# Nanobody mutations against a DUF1905 protein

The target is a DUF1905 domain-containing protein from the Terrabacteria group.

Target sequence: MAAGDVVRPGLGGEPVGLEFSGEVFEWRGPAPFYFVTVPQEESRLIKSVSSLLTYGWGVIPVRVRIGKTEWKTSLFPKDGLYLLPLKDKVREAESLGEGDTVMVRLEFP

Starting nanobody, numbered sequentially: QLQLVESGGGLVQAGGSMRLSCAASRNIYRIVMGWHRQAPGKQRELVAKILLDIIPYADSVKGRFTISRDNTKNTVYLQMNSLKVEDTAVYYCAALSLEYMQEYWGQGTQVTVSS

This is the structural model for those sequences.
Amino acid sequence: MAAGDVVRPGLGGEPVGLEFSGEVFEWRGPAPFYFVTVPQEESRLIKSVSSLLTYGWGVIPVRVRIGKTEWKTSLFPKDGLYLLPLKDKVREAESLGEGDTVMVRLEFP
Amino acid sequence: QLQLVESGGGLVQAGGSMRLSCAASRNIYRIVMGWHRQAPGKQRELVAKILLDIIPYADSVKGRFTISRDNTKNTVYLQMNSLKVEDTAVYYCAALSLEYMQEYWGQGTQVTVSS
Repeated sequence: MAAGDVVRPGLGGEPVGLEFSGEVFEWRGPAPFYFVTVPQEESRLIKSVSSLLTYGWGVIPVRVRIGKTEWKTSLFPKDGLYLLPLKDKVREAESLGEGDTVMVRLEFP
Repeated sequence: QLQLVESGGGLVQAGGSMRLSCAASRNIYRIVMGWHRQAPGKQRELVAKILLDIIPYADSVKGRFTISRDNTKNTVYLQMNSLKVEDTAVYYCAALSLEYMQEYWGQGTQVTVSS
């Protein structure tokens, strides 16, 4: 088991965090949309506690840090994994493109 | 803001098919679109969701319902096949902005499946 830190519950008001490296990919369409795939082990950990983290849509709210940028979004489930949407402003600020590997820090509310 | 208007509901016999439509007042390209339903005496539940053309496998588990969309018409569809009496509910089109966790809801359309 290689991967990031163990997800810890935030029931006492403390943030629960997870770190991993992931590759940026583009989802093609009328305008490109970019994601980082949450790796298998981290996705499995998140799924194991997802009932504590989601609001009936099956998406996982997160605060995300990549490099110098921090923002809020939600993980979207796909094929047993989670996808992290990259906001255009974050991708531009961190100069990210398809194929780049990034260190991602997630905090769960 | 984003306004959602459902159509296509009504009465159908068990085993039949029905297609619901949801027209959005603006571009829905980067927004999660979904269908929820609420049967009498039950909590509202997610039926299907879609982001871009990504449909999570778990949302398609039922094998009877298919979500789709047409971005040129800002419209989302729910194709319902092999309908059962248990599918009787008010069906709501909904949208979720992942960046702001903002939800938008339609007024709902009644689907009634008779035996």

Every structure and outcome here comes from computation rather than experiment.

## Mutant 1

Problem: The starting binder's Ile54 touches target Trp27, Phe76 and Lys78, and its Leu96 touches target Trp57. What follows from isoleucine 54 to asparagine plus leucine 96 to methionine?

Solution: The modelled interface deteriorates sharply, with no reliable pose. Asparagine may suit the aromatic surface poorly, but either mutation could be responsible.

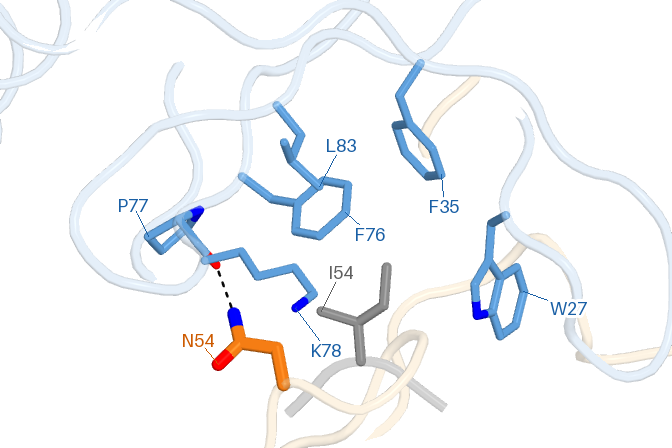
Isoleucine 54 (gray) to asparagine (orange), with target Trp27, Phe76 and Lys78 in blue. In every panel, a dashed line is a polar contact in that particular model; the discussion ignores those that don't recur across predictions.

## Mutant 2

Problem: Binder Asp53 in CDR2 rests against target Trp27 and hydrogen-bonds to it. How does aspartate 53 to phenylalanine fare?

Solution: It is computed to be very unfavorable, and placement becomes uncertain. Phenylalanine's side chain cannot accept that hydrogen bond, a plausible cause.

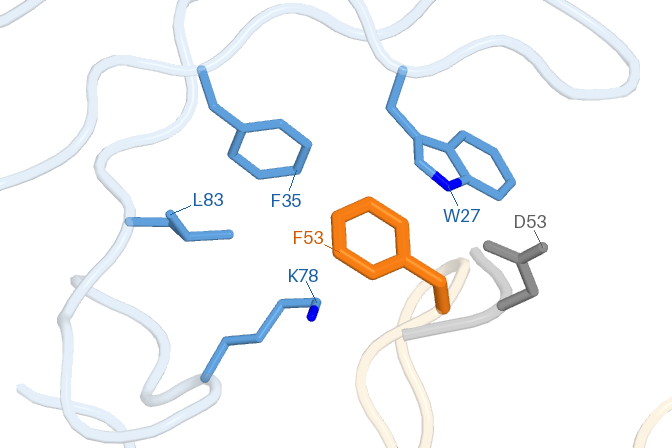
Aspartate 53 to phenylalanine, with target Trp27 and Phe35.

## Mutant 3

Problem: Binder Tyr29 lies against target Pro30 and Ala31, hydrogen-bonding to the latter's backbone. Binder Ala95 grazes target Trp57. What about tyrosine 29 to asparagine with alanine 95 to lysine?

Solution: The pair is computed to be strongly unfavorable and yields no dependable pose. Losing the ring or adding a long, charged side chain could explain it.

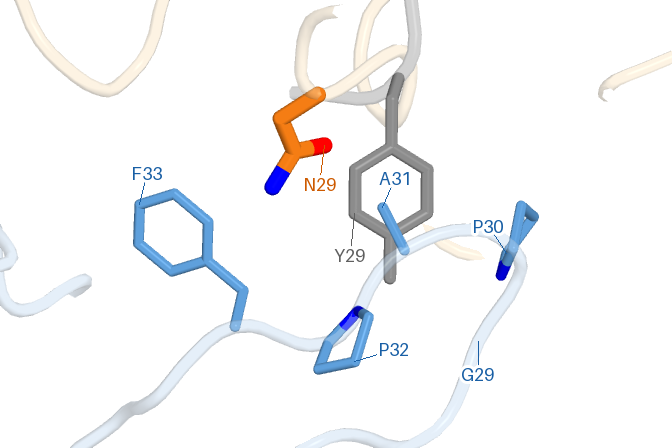
Tyrosine 29 to asparagine, with target Pro30 and Ala31.

## Mutant 4

Problem: Binder Glu99 in CDR3 touches target Lys87. What does glutamate 99 to phenylalanine do?

Solution: The modelled interface improves, making this the current lead. The ring still touches target Lys87 and adds Phe33, Thr73, Pro85 and Leu86. This largely nonpolar patch probably suits a hydrophobic partner better than a carboxylate.

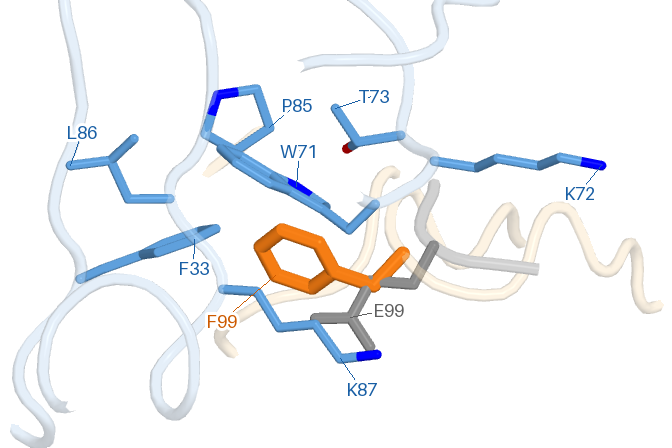
Glutamate 99 to phenylalanine, with target Phe33, Pro85 and Lys87.

## Mutant 5

Problem: Binder Leu51 in CDR2 sits against target Phe35 and Phe76. How does leucine 51 to isoleucine compare?

Solution: The modelled interface deteriorates greatly. Isoleucine keeps only target Phe76, which binder Val32 and Lys49 stop touching. The two side chains are isomers, so branching nearer the backbone is the likely difficulty.

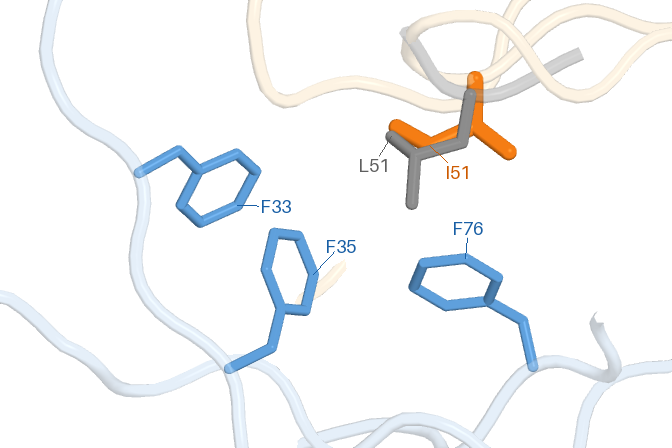
Leucine 51 to isoleucine, with target Phe33, Phe35 and Phe76.

## Mutant 6

Problem: At that same binder position, beside target Phe35 and Phe76, what does leucine 51 to threonine do?

Solution: It is computed to be highly unfavorable. The binder adopts another pose, in which its Thr51 has no stable contact. Short and polar, threonine probably cannot cover those rings.

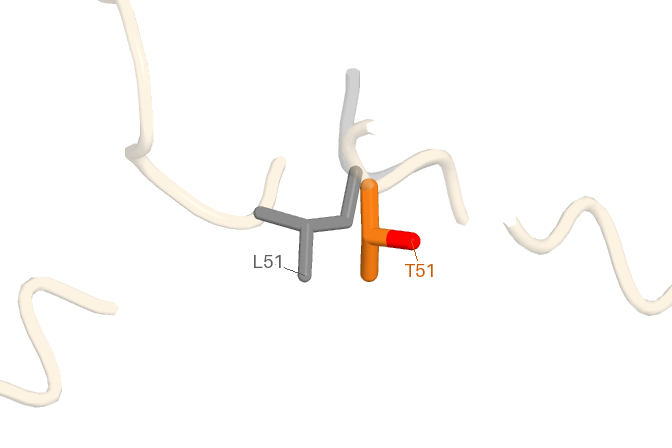
Leucine 51 to threonine, with the binders superimposed.

## Mutant 7

Problem: Binder Arg30 in CDR1 forms a salt bridge with target Asp88, hydrogen-bonds to the target's Pro32 backbone and leans on its Phe33. What happens with arginine 30 to phenylalanine?

Solution: The modelled interface deteriorates severely, leaving no trustworthy pose. A phenyl ring can supply neither polar interaction, which may explain the loss.

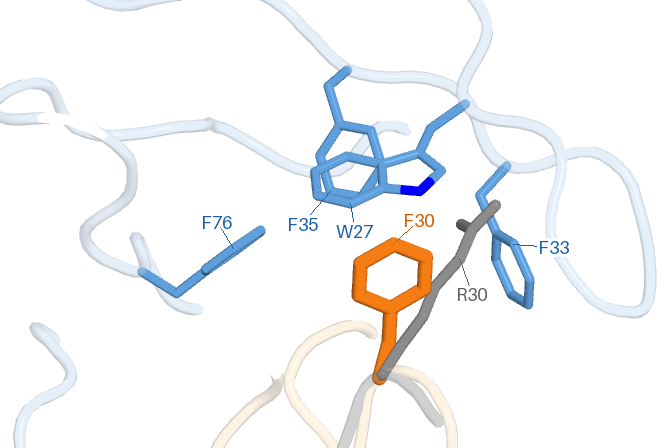
Arginine 30 to phenylalanine, binders superimposed, with target Trp27, Phe33 and Phe35.

## Mutant 8

Problem: Binder Leu52 nestles among target Trp27, Phe33 and Phe35. What is the effect of leucine 52 to arginine?

Solution: This mutation is computed to be very unfavorable, and the binder cannot be placed reliably. Burying a charge in this aromatic cluster is probably costly.

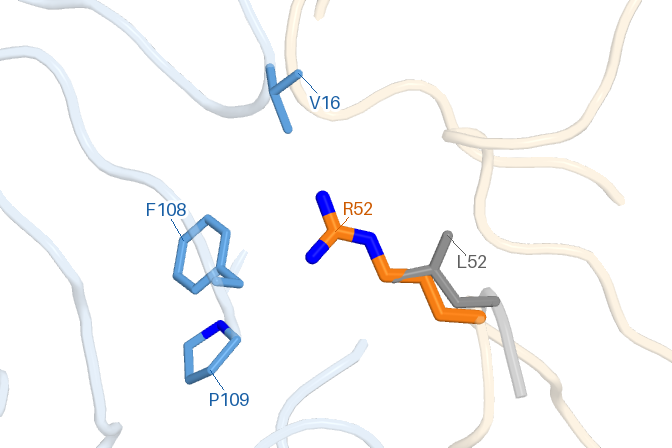
Leucine 52 to arginine, binders superimposed, with target Val16, Phe108 and Pro109.

## Mutant 9

Problem: Binder Ala95 brushes target Trp57. How does alanine 95 to methionine turn out?

Solution: The modelled interface deteriorates markedly. Methionine also just brushes that tryptophan, while binder Tyr29 gains a hydrogen bond to the target's Ala31 backbone. These contacts do not explain the result.

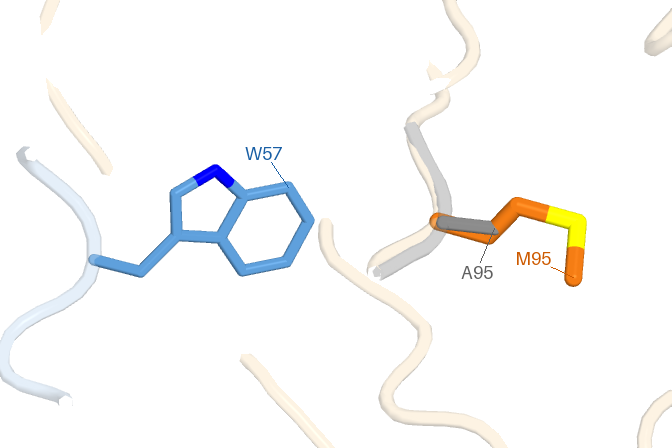
Alanine 95 to methionine, with target Trp57.

## Mutant 10

Problem: Binder Leu98 touches target Ser74 and Pro85, and its backbone hydrogen-bonds to target Thr73 and Ser74. What comes of leucine 98 to glutamate?

Solution: Glutamate is computed to be strongly unfavorable, with the pose left unresolved. A carboxylate may resist leaving water to lie so close against this target strand.

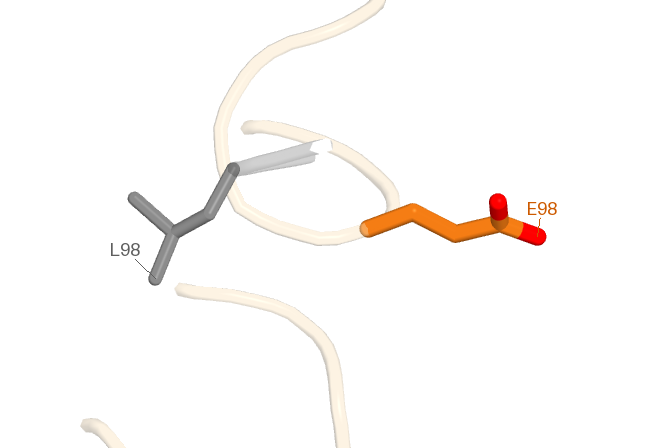
Leucine 98 to glutamate, with the binders superimposed.

## Mutant 11

Problem: Binder Val32 contacts target Trp57 and Phe76, and binder Leu51 contacts target Phe35 and Phe76. How does valine 32 to isoleucine with leucine 51 to phenylalanine fare?

Solution: The modelled interface deteriorates. Both positions keep their partners and binder Phe51 adds target Phe33, but binder Lys49 loses target Pro77 and binder Pro56 loses target Phe76. The combined bulk may displace these neighbors.

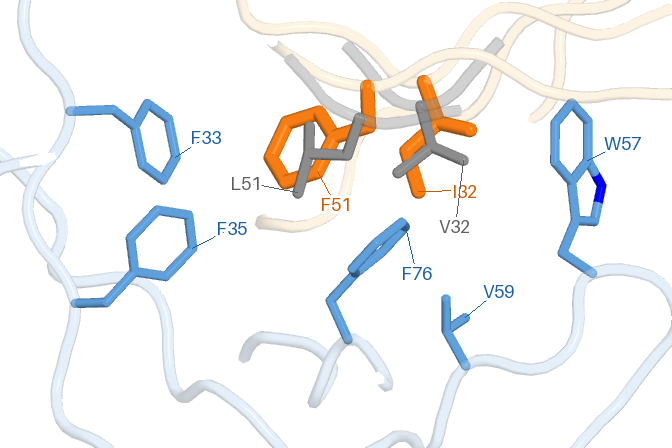
Valine 32 to isoleucine and leucine 51 to phenylalanine, with target Phe35, Trp57 and Phe76.

## Mutant 12

Problem: Binder Tyr57 in CDR2 has no consistent contact with the target. What does tyrosine 57 to glutamine do?

Solution: It is computed to be favorable and joins Phe99 in the current lead. Glutamine makes no lasting contact either, so the contacts offer no explanation.

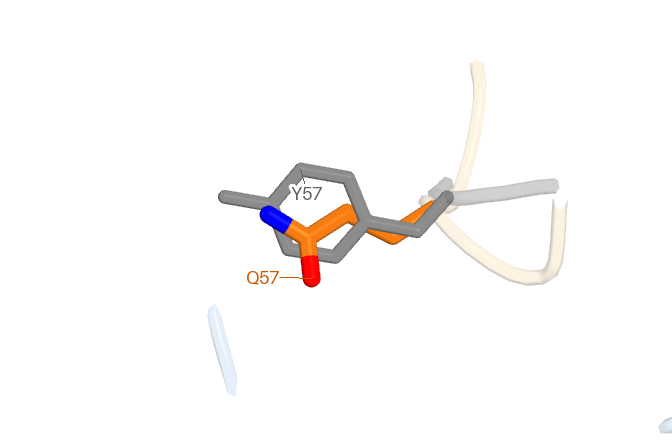
The binder's tyrosine 57 to glutamine mutation in close-up.

## Mutant 13

Problem: Binder Phe99 touches target Phe33, Thr73, Pro85, Leu86 and Lys87, while binder Met101 touches target Tyr55 and Ser74. What follows from phenylalanine 99 to leucine plus methionine 101 to aspartate?

Solution: The modelled interface improves, and both mutations enter the current lead. Leucine retains target Phe33 and Pro85, aspartate has no stable partner, and binder Leu98 gains target Phe76. CDR3 may settle more comfortably, though neither mutation can be credited alone.

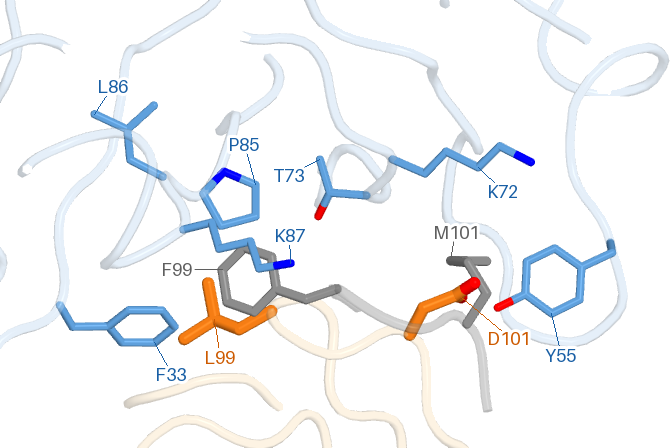
Phenylalanine 99 to leucine and methionine 101 to aspartate, with target Phe33, Tyr55 and Pro85.

## Mutant 14

Problem: Binder Ala94 sits against target Trp57. What happens with alanine 94 to phenylalanine?

Solution: The mutation is computed to be highly unfavorable, and no convincing pose emerges. Binder His36, Leu46 and Leu96 already surround that tryptophan, probably leaving no room for another ring.

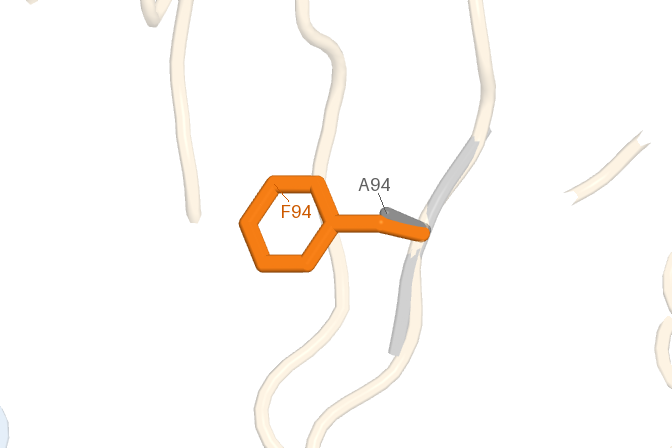
Alanine 94 to phenylalanine, with the binders superimposed.

## Mutant 15

Problem: Binder Tyr29 covers target Gly29, Pro30, Ala31 and Phe33. Binder Leu98 touches target Phe76 and Pro85, its backbone hydrogen-bonding to target Thr73. What about tyrosine 29 to isoleucine with leucine 98 to lysine?

Solution: The modelled interface deteriorates steeply. The pose shifts, neither new residue holds a contact, and binder Leu51 and Leu99 lose target Phe33. Lost packing in either loop could be the cause.

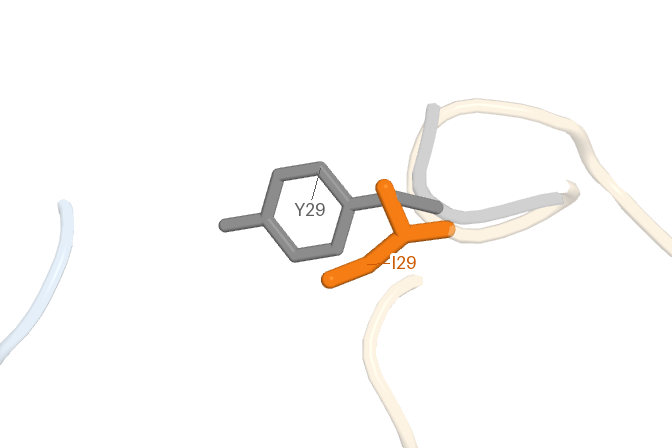
Tyrosine 29 to isoleucine, with the binders superimposed.

## Mutant 16

Problem: Binder Arg30 engages target Pro32, Phe33 and Asp88, and binder Leu51 now touches target Phe33 and Phe76. How does arginine 30 to lysine with leucine 51 to phenylalanine compare?

Solution: Together they are computed to be very unfavorable. Lysine keeps arginine's contacts except the salt bridge to target Asp88. Phenylalanine adds target Phe35, while other contacts slip, including binder Asp53 against target Trp27. Both the missing bridge and crowding may contribute.

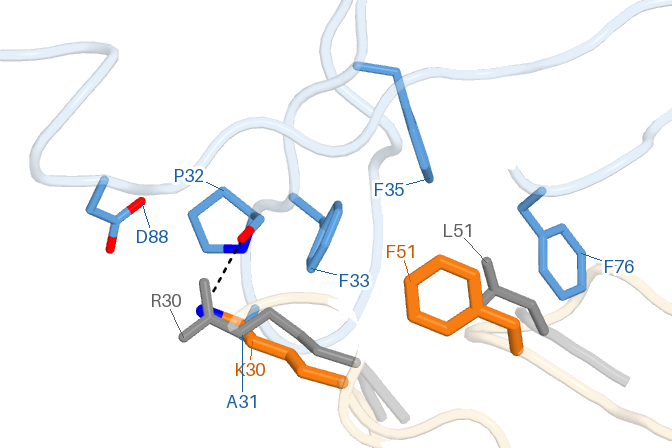
Arginine 30 to lysine and leucine 51 to phenylalanine, with target Phe33, Phe76 and Asp88.

## Mutant 17

Problem: Binder Val32 meets target Trp57 and Phe76, and binder Leu99 meets target Phe33 and Pro85. What results from valine 32 to serine plus leucine 99 to isoleucine?

Solution: The modelled interface deteriorates greatly, and the binder's position is uncertain. Serine's polarity or isoleucine's branching may disturb packing, but their effects cannot be separated.

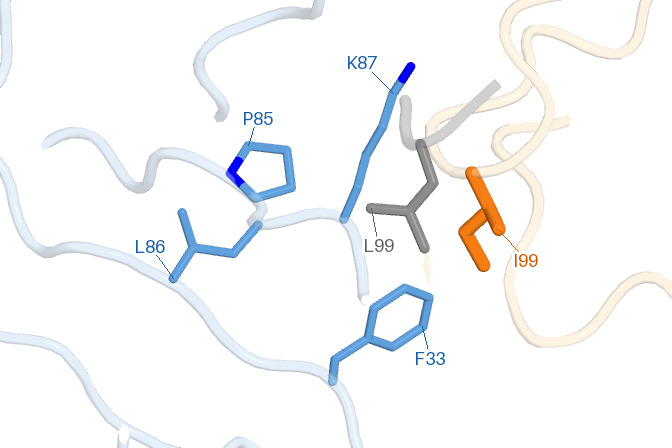
Leucine 99 to isoleucine, with target Phe33 and Pro85.

## Mutant 18

Problem: Binder Ile54 rests on target Trp27, Phe76 and Lys78, while binder Tyr100 skims target Asp88. How does isoleucine 54 to arginine with tyrosine 100 to phenylalanine fare?

Solution: This pair is computed to be strongly unfavorable. Arginine finds no stable partner, phenylalanine only grazes target Lys87, and binder Pro56 loses target Phe76 and Pro77. Repulsion between arginine and target Lys78 is possible, though neither mutation is tested alone.

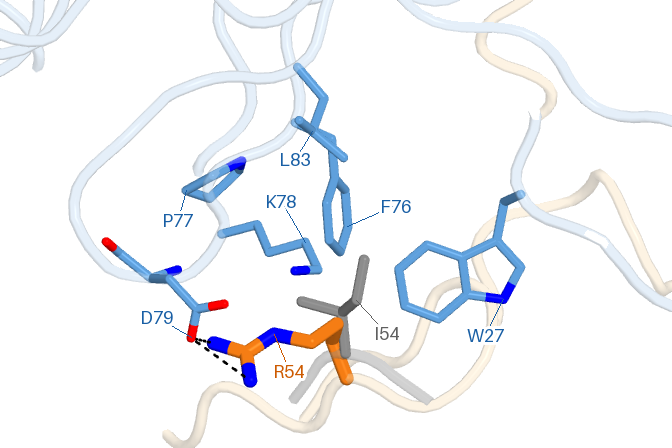
Isoleucine 54 to arginine, with target Trp27, Phe76 and Lys78.

## Mutant 19

Problem: Binder Tyr29 spans target Gly29, Pro30, Ala31 and Phe33. What does tyrosine 29 to alanine do?

Solution: The modelled interface deteriorates sharply. Alanine holds no contact, and gains elsewhere, including a hydrogen bond between binder Asp53 and target Trp27, do not compensate. A methyl group is probably too small to cover this target loop.

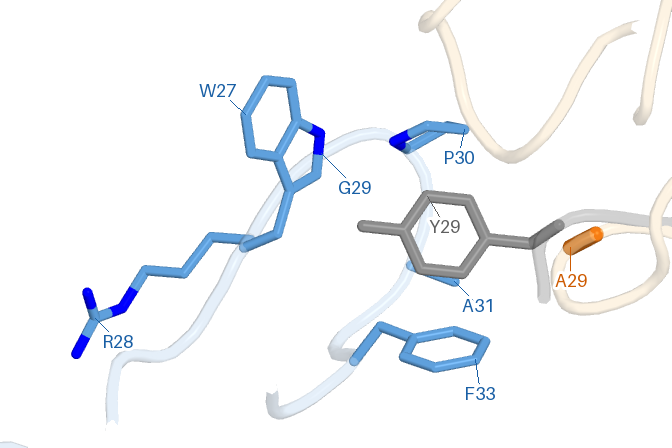
Tyrosine 29 to alanine, with target Pro30, Ala31 and Phe33.

## What the predictions favor

The best design is mutant 13, whose confidently modelled interface improves greatly on the start. Its net mutations are tyrosine 57 to glutamine, glutamate 99 to leucine and methionine 101 to aspartate.

Final sequence: QLQLVESGGGLVQAGGSMRLSCAASRNIYRIVMGWHRQAPGKQRELVAKILLDIIPQADSVKGRFTISRDNTKNTVYLQMNSLKVEDTAVYYCAALSLLYDQEYWGQGTQVTVSS

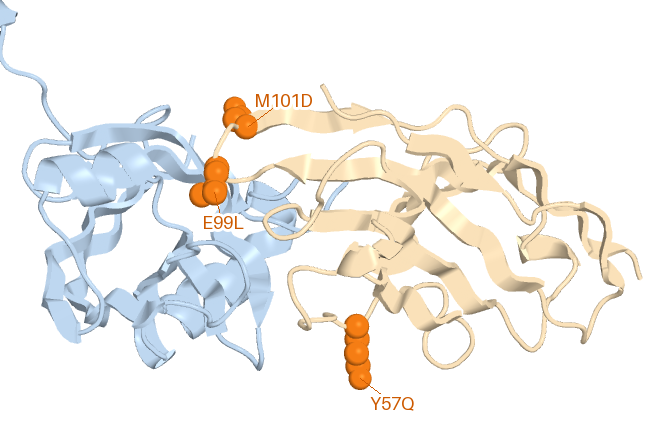
The final complex, with the target pale blue, the binder pale orange and side chains that differ from the start as orange spheres.

The predictions favor closely fitted hydrophobic side chains over the target's Trp27, Phe33, Phe35, Phe76 and Pro85, supplied by binder Leu51, Leu52, Ile54, Leu98 and Leu99. Around target Trp57, they favor keeping binder positions 94 and 95 small, alongside its Val32 and Leu96. They also prefer the binder's broad Tyr29 ring, its polar Asp53 beside target Trp27, and its Arg30 paired with target Asp88.

The models argue against charge at binder positions 52 and 98, bulk at 94 and 95, phenylalanine at 30 or 53, a small residue at 29, and branching near the backbone at 51. Good fit appears to matter more for predicted binding than simply adding contacts.